# Reading a minibinder's interface with lysine decarboxylase 2

We begin with a helical minibinder of 68 residues that the modelling cannot place reliably on its target, a sequence from the constitutive bacterial lysine decarboxylase 2.

Target: MIRQHQLPQLMLSAFDVLPEMKMTPHHAWQRQIKGEVETIELENLVGRISANMILPYPPGVPLLMPGEMITEESRAVLDFLLMLCSIGRHYPGFETDIHGAKRDEDGVYRVRVLKNDERLAR

Starting binder: GESFVEFIKELAKNFDDEETKEEFVELAMTVVYEIGDDDVDPEEMKAYLELFYKHFKKRAKQWKKLDR

Every structure and every shift in binding here comes from computation, not experiment. Each round makes one mutation in the current lead, the best binder so far.

## Helices 2 and 3 against the target

Will the target be bound less tightly after Trp63Met?

Result: No, far more tightly, the prediction says, and this variant becomes the current lead. The binder now has a defined position, with Met63 of helix 3 against the target's Met21 and Thr24. A slender, flexible side chain may fit where tryptophan's rigid rings cannot.

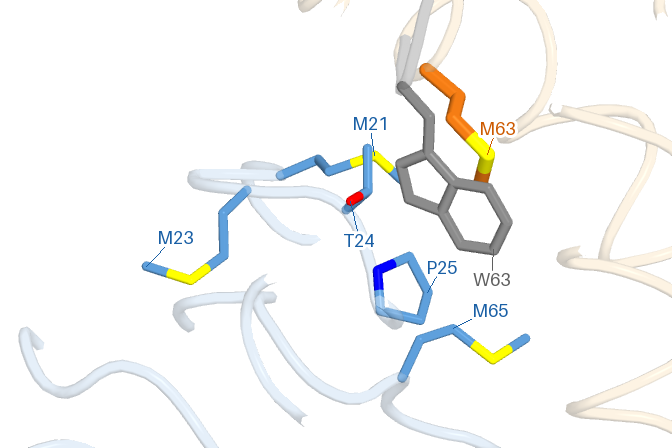
Trp63Met near target Met21 and Thr24, with the old side chain gray, the new one orange and target residues blue. The close-ups each come from a single predicted structure, whose polar contacts are dashed; the text goes by what most predictions agree on, which may be fewer bonds.

Would His55Tyr make the binder hold the target any differently from the current lead?

Result: Yes, more weakly in the prediction, so His55 stays. This helix 3 histidine rests against target Phe15, whereas tyrosine meets target Pro62 instead. The larger ring perhaps cannot occupy the same niche.

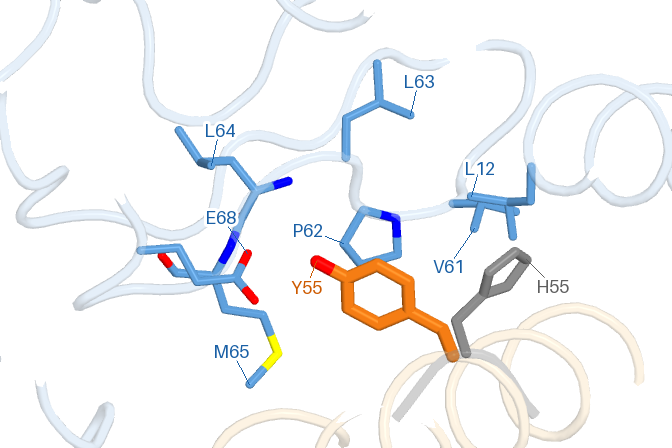
His55Tyr with target Val61, Pro62 and Met65.

Should Glu23Phe be avoided?

Result: Yes, predicted binding drops. On helix 2, Glu23 lies against target Pro25 and His26 and hydrogen-bonds to the latter's backbone. Phenylalanine touches target Thr24 and His26 but cannot make that bond, a likely reason for the loss.

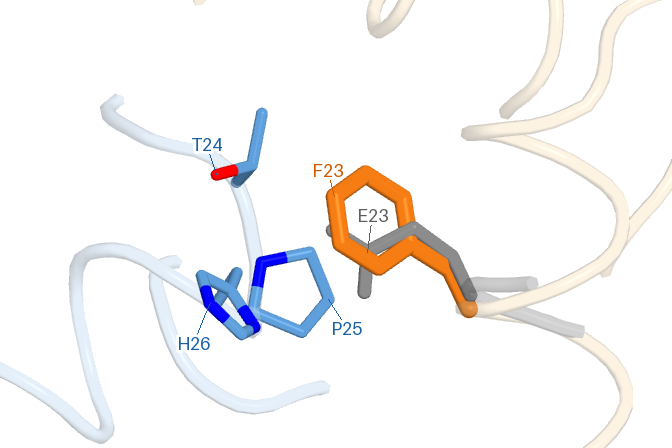
Glu23Phe with target Thr24, Pro25 and His26.

How does Arg59Val affect recognition of the target?

Result: Predicted recognition looks essentially the same, and Arg59 stays. From helix 3, arginine contacts target Leu18, Met21 and Met65, forms a salt bridge with target Glu68 and hydrogen-bonds to the backbone of target Leu63. Valine keeps only the methionines. Meanwhile, binder Leu51 gains target Gln9 and binder His55 loses target Phe15. The contacts do not explain why losing so much costs so little.

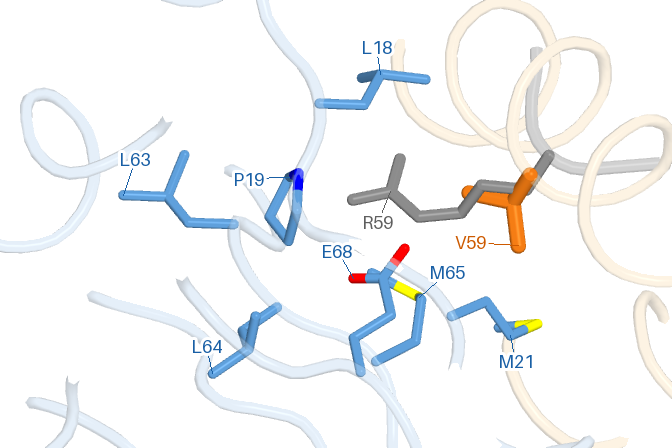
Arg59Val with target Leu18, Met21, Leu63, Met65 and Glu68.

## The connecting loop and the two ends of helix 3

Will Asp38Lys loosen the binder's hold?

Result: No, the computed hold is tighter, and Lys38 joins Met63 in the current lead. In the binder's loop, aspartate touches target Tyr57 and hydrogen-bonds to target His99, but sits near another negative charge, target Asp97. Lysine lies against both rings and forms a salt bridge with Asp97, so the gain plausibly comes from turning repulsion into attraction.

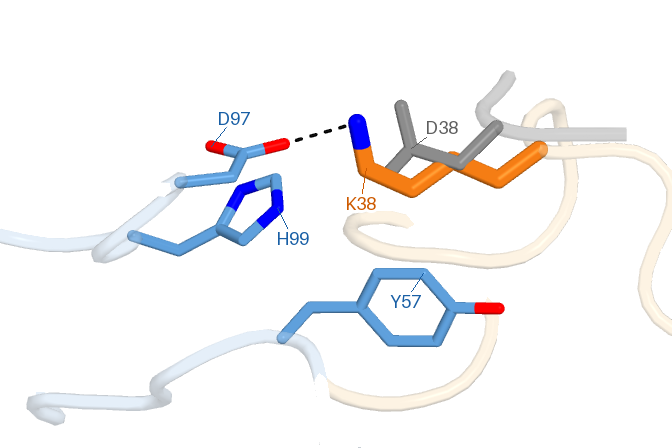
Asp38Lys with target Tyr57, Asp97 and His99.

Would Leu66Gln make any difference to binding?

Result: Yes, predicted binding is far weaker. Leu66, late in helix 3, nestles along the target stretch from Met21 to Thr24. With glutamine, the binder can no longer be placed reliably, suggesting that a polar amide is a poor substitute for this hydrophobic contact.

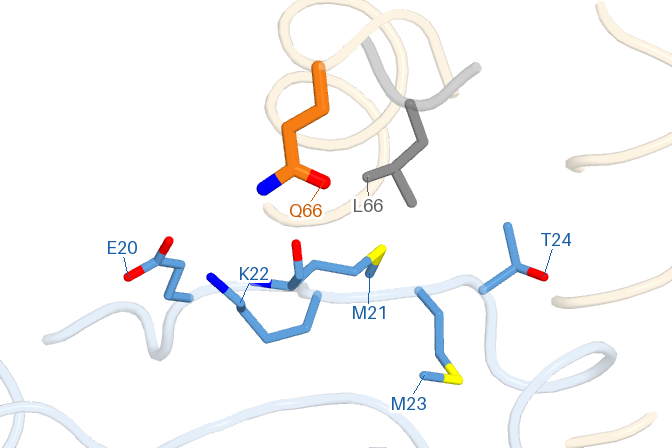
Leu66Gln, laid onto the earlier design's pose, with target Glu20 through Thr24.

Should we steer clear of Gln62His?

Result: Yes, modelled binding falls. Gln62 on helix 3 contacts target Leu18 and Met21 and hydrogen-bonds to the backbone of target Pro19. Histidine only grazes the first two, and binder Lys58 also loses target Leu18. New contacts from binder Glu34, His55 and Met63 apparently do not compensate. The ring may lack the flexibility to reach the backbone.

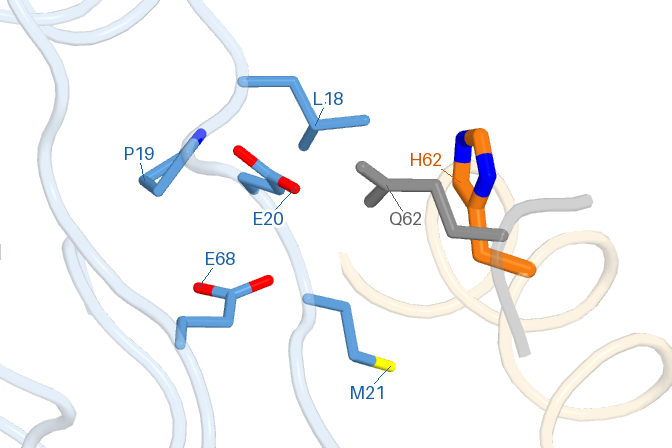
Gln62His with target Leu18, Pro19 and Met21.

What does Lys38Trp do to recognition?

Result: Predicted recognition suffers, so Lys38 remains. Tryptophan leans on target Tyr57 and Asp97, and binder Ile35 gains target Leu55, but the salt bridge and the contact with target His99 disappear. Lysine's advantage over both aspartate and tryptophan suggests that positive charge matters more than bulk here.

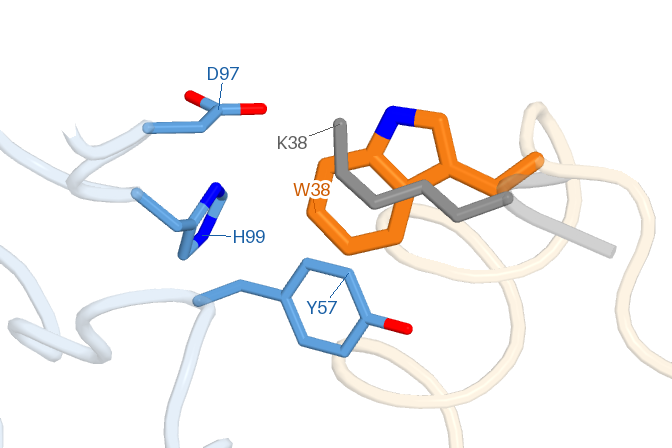
Lys38Trp with target Tyr57, Asp97 and His99.

Will the target be held less tightly after Tyr48Arg?

Result: No, far more tightly by prediction, and Arg48 enters the current lead. Early in helix 3, tyrosine touches target Tyr57, Pro59, Gly60 and Val61, while arginine keeps just Gly60 and Val61 and makes no salt bridge.

Elsewhere, binder Leu27 gains target Met53 and binder Phe56 gains target Met65. Binder Ile35 moves from target Tyr57 to His99, which loses its contact and hydrogen bond with binder Glu34. The benefit may therefore come from a wider resettling of the interface.

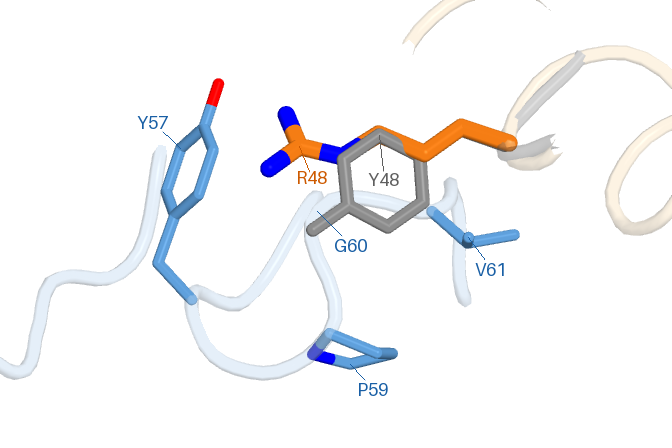
Tyr48Arg with target Tyr57, Pro59, Gly60 and Val61.

## Along the target's backbone

Would Lys58Arg bind any differently from the current lead?

Result: No, predicted binding is essentially unchanged, and Lys58 stays. This helix 3 lysine hydrogen-bonds to the backbone of target Phe15. Arginine also reaches the backbone of target Asp16, while binder Leu66 loses target Lys22. An extra hydrogen bond need not help, perhaps because water competes for it.

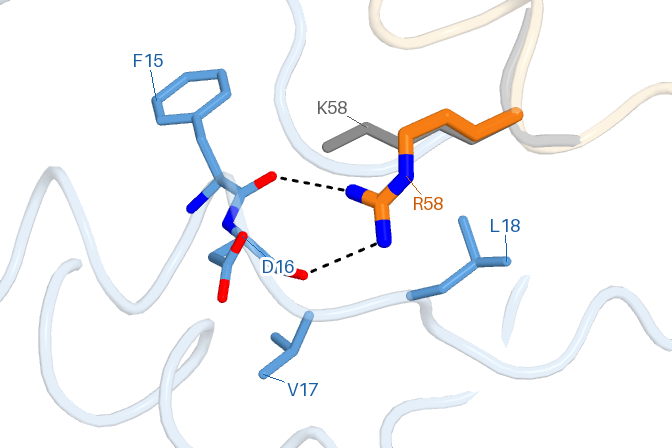
Lys58Arg with target Phe15 and Asp16.

Is Gln62Pro a mutation to avoid?

Result: Yes, computed binding drops sharply. In the current lead, Gln62 hydrogen-bonds to the backbones of target Pro19 and Met21, whereas proline makes no lasting contact. Binder Leu27, Val31 and Arg48 each lose a partner, although binder Lys58 picks up target Leu18. Besides removing the hydrogen bonds, as histidine does, proline may distort helix 3.

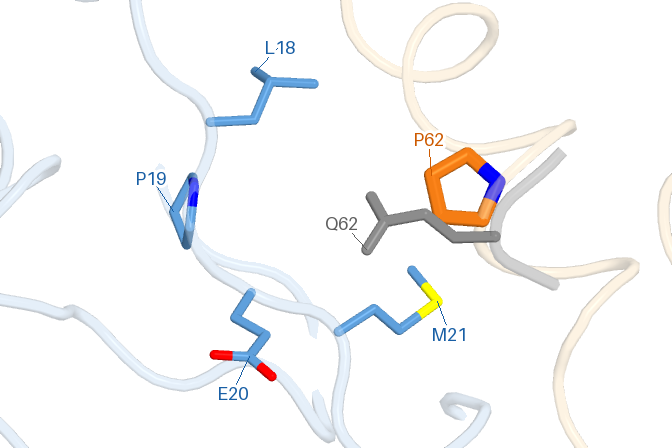
Gln62Pro with target Pro19 and Met21.

## The face of helix 2

How well is the target recognised after Glu26Asp?

Result: About equally well in the prediction, so the current lead stands. Binder Glu26 only brushes target His26, and the shorter aspartate has no consistent partner. Binder Leu66 again loses target Lys22. Position 26 seems to contribute little.

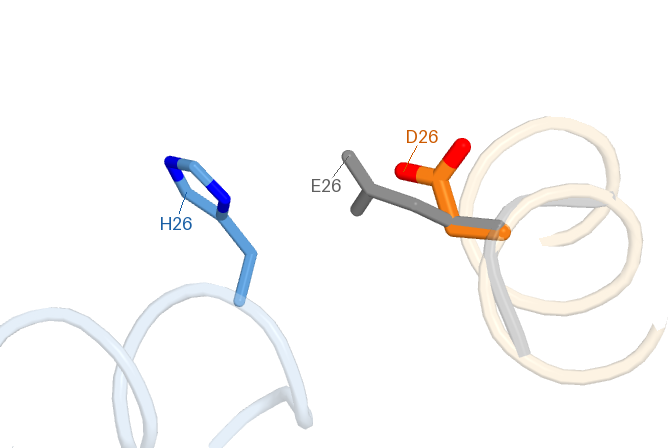
Glu26Asp with target His26.

Will Val31Met weaken the grip?

Result: No, the modelled grip is about equal, and Val31 stays. Valine sits against target Met53, Leu55 and Pro62. Methionine keeps the last two, while binder Leu66 parts from target Lys22. This hydrophobic patch appears to accept either nonpolar side chain.

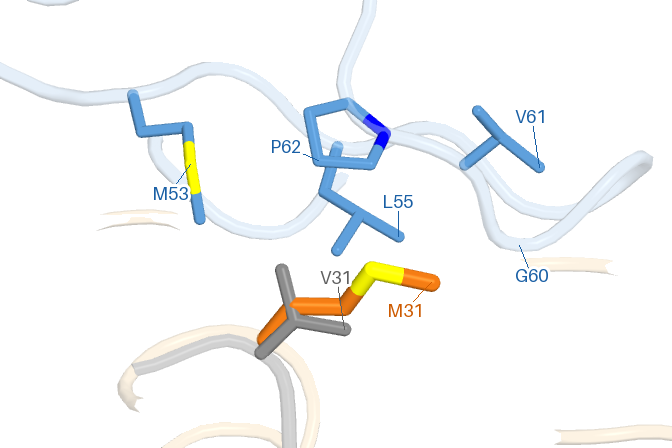
Val31Met with target Met53, Leu55 and Pro62.

## The length of helix 3

Would Asp67Leu change how strongly the binder attaches?

Result: No, the prediction is essentially the same, and Asp67 stays. Both residues merely skim target Thr24. A hydrophobic side chain probably earns nothing where it has so little surface to cover.

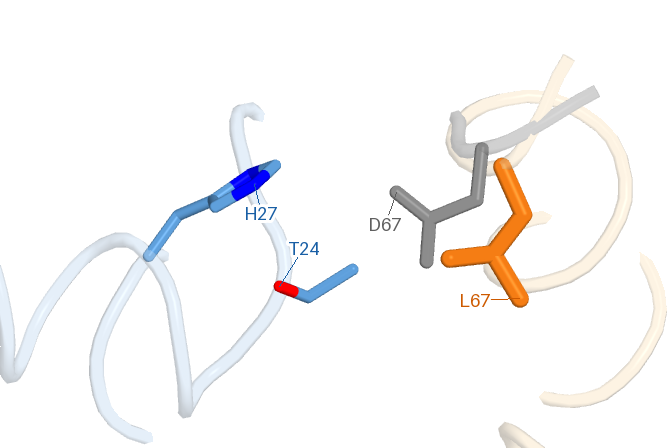
Asp67Leu with target Thr24 and His27.

Should Leu66Val be avoided?

Result: Not necessarily; it is predicted to be neutral, though the current lead keeps leucine. Valine retains target Met21 and Met23 while giving up Lys22 and Thr24. Set beside Leu66Gln, this suggests that nonpolar contact with the methionines is what counts.

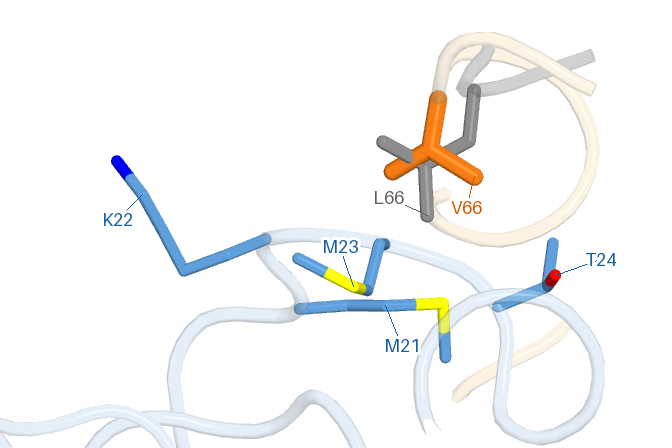
Leu66Val with target Met21 through Thr24.

What effect does Arg48Val have on recognition?

Result: Predicted recognition suffers greatly. Valine reaches target Gly60 but not Val61. Binder Glu34 replaces Ile35 against target His99, and binder Gln62 loses its bond to the target's Met21 backbone, though binder Glu23 gains a hydrogen bond to target Thr24. This partly reverses the rearrangement seen with Tyr48Arg, so arginine may support a fit that neither tyrosine nor valine does.

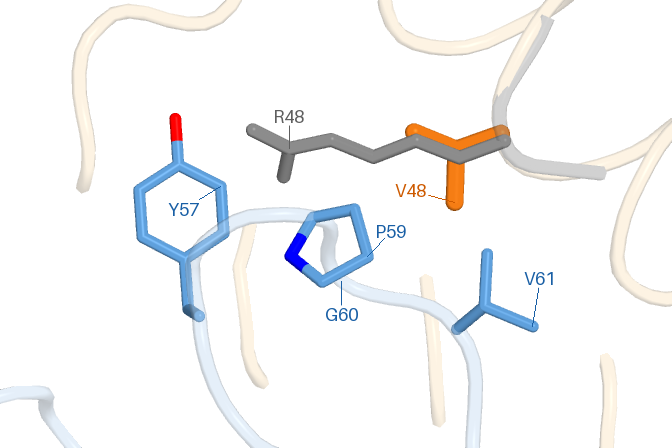
Arg48Val with target Gly60 and Val61.

Will the target be bound less tightly after Phe52Tyr?

Result: Yes, less tightly according to the prediction. Both rings lie against target Pro62 and Met65, so the contacts do not explain the loss. One possibility is the cost of placing a hydroxyl in nonpolar surroundings.

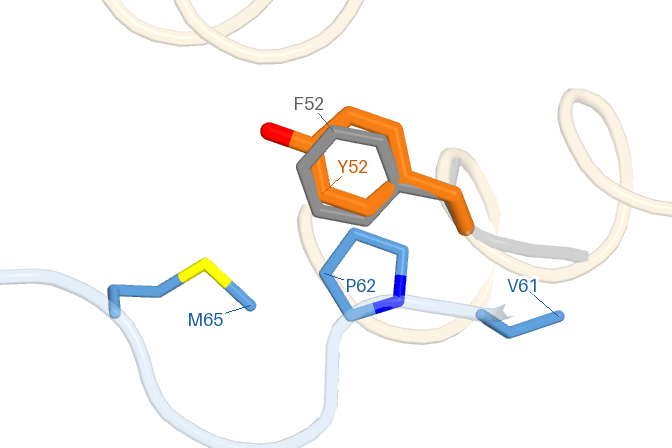
Phe52Tyr with target Pro62 and Met65.

Would Arg59Ile leave binding any different from the current lead's?

Result: Yes, it is computed to be far weaker. Isoleucine cannot reproduce arginine's salt bridge to target Glu68 or its bond to the backbone of target Leu63, and the binder no longer finds a reliable position. Yet valine also lacks both and is neutral in an earlier lead. Isoleucine's shape or the intervening mutations could be responsible, and the contacts cannot distinguish them.

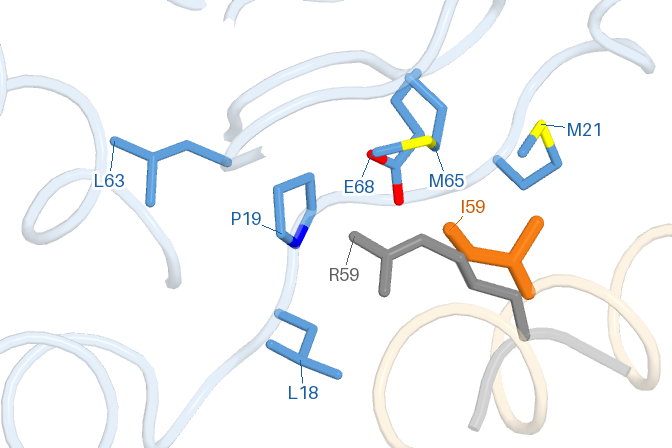
Arg59Ile with target Met21, Leu63, Met65 and Glu68.

## The whole interface

The best design carries Trp63Met, Asp38Lys and Tyr48Arg. It has a confidently modelled interface and is predicted to bind far better than the start.

Final binder: GESFVEFIKELAKNFDDEETKEEFVELAMTVVYEIGDKDVDPEEMKARLELFYKHFKKRAKQMKKLDR

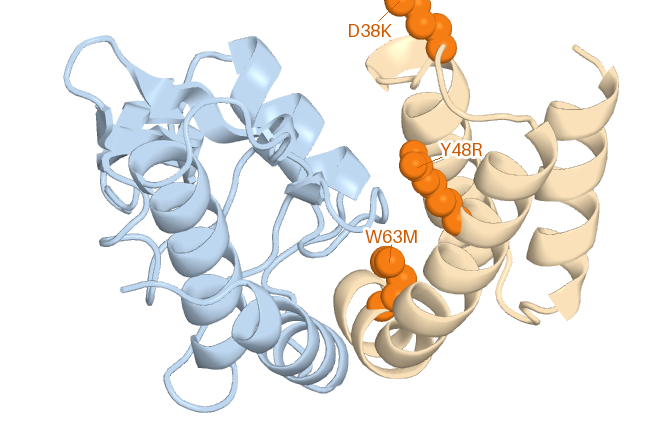
The final complex, with the target pale blue, the binder pale orange and side chains that differ from the start as orange spheres.

What does this target want? The predictions favor nonpolar side chains over its methionine-rich surfaces. On the binder, that means methionine at 63 and leucine or valine at 66 beside target Met21, and phenylalanine at 52 against target Pro62 and Met65. Binder Leu27, Ile35, Phe56 and valine or methionine at 31 extend this hydrophobic face.

Around that face, they favor binder Glu23 and Gln62, which hydrogen-bond to the target's backbone, along with His55 beside target Phe15 and Arg48 beside target Gly60 and Val61. Binder Arg59 is the safest partner for target Glu68. Lysine is preferred at 38, near target Asp97, although its salt bridge is not among the final model's interface contacts.

The predictions argue against tryptophan at binder position 63, aspartate or tryptophan at 38, tyrosine or valine at 48, glutamine at 66, histidine or proline at 62, isoleucine at 59, phenylalanine at 23, and tyrosine at 52 or 55. Positions 26, 58 and 67 tolerate the mutations tried but gain nothing from them.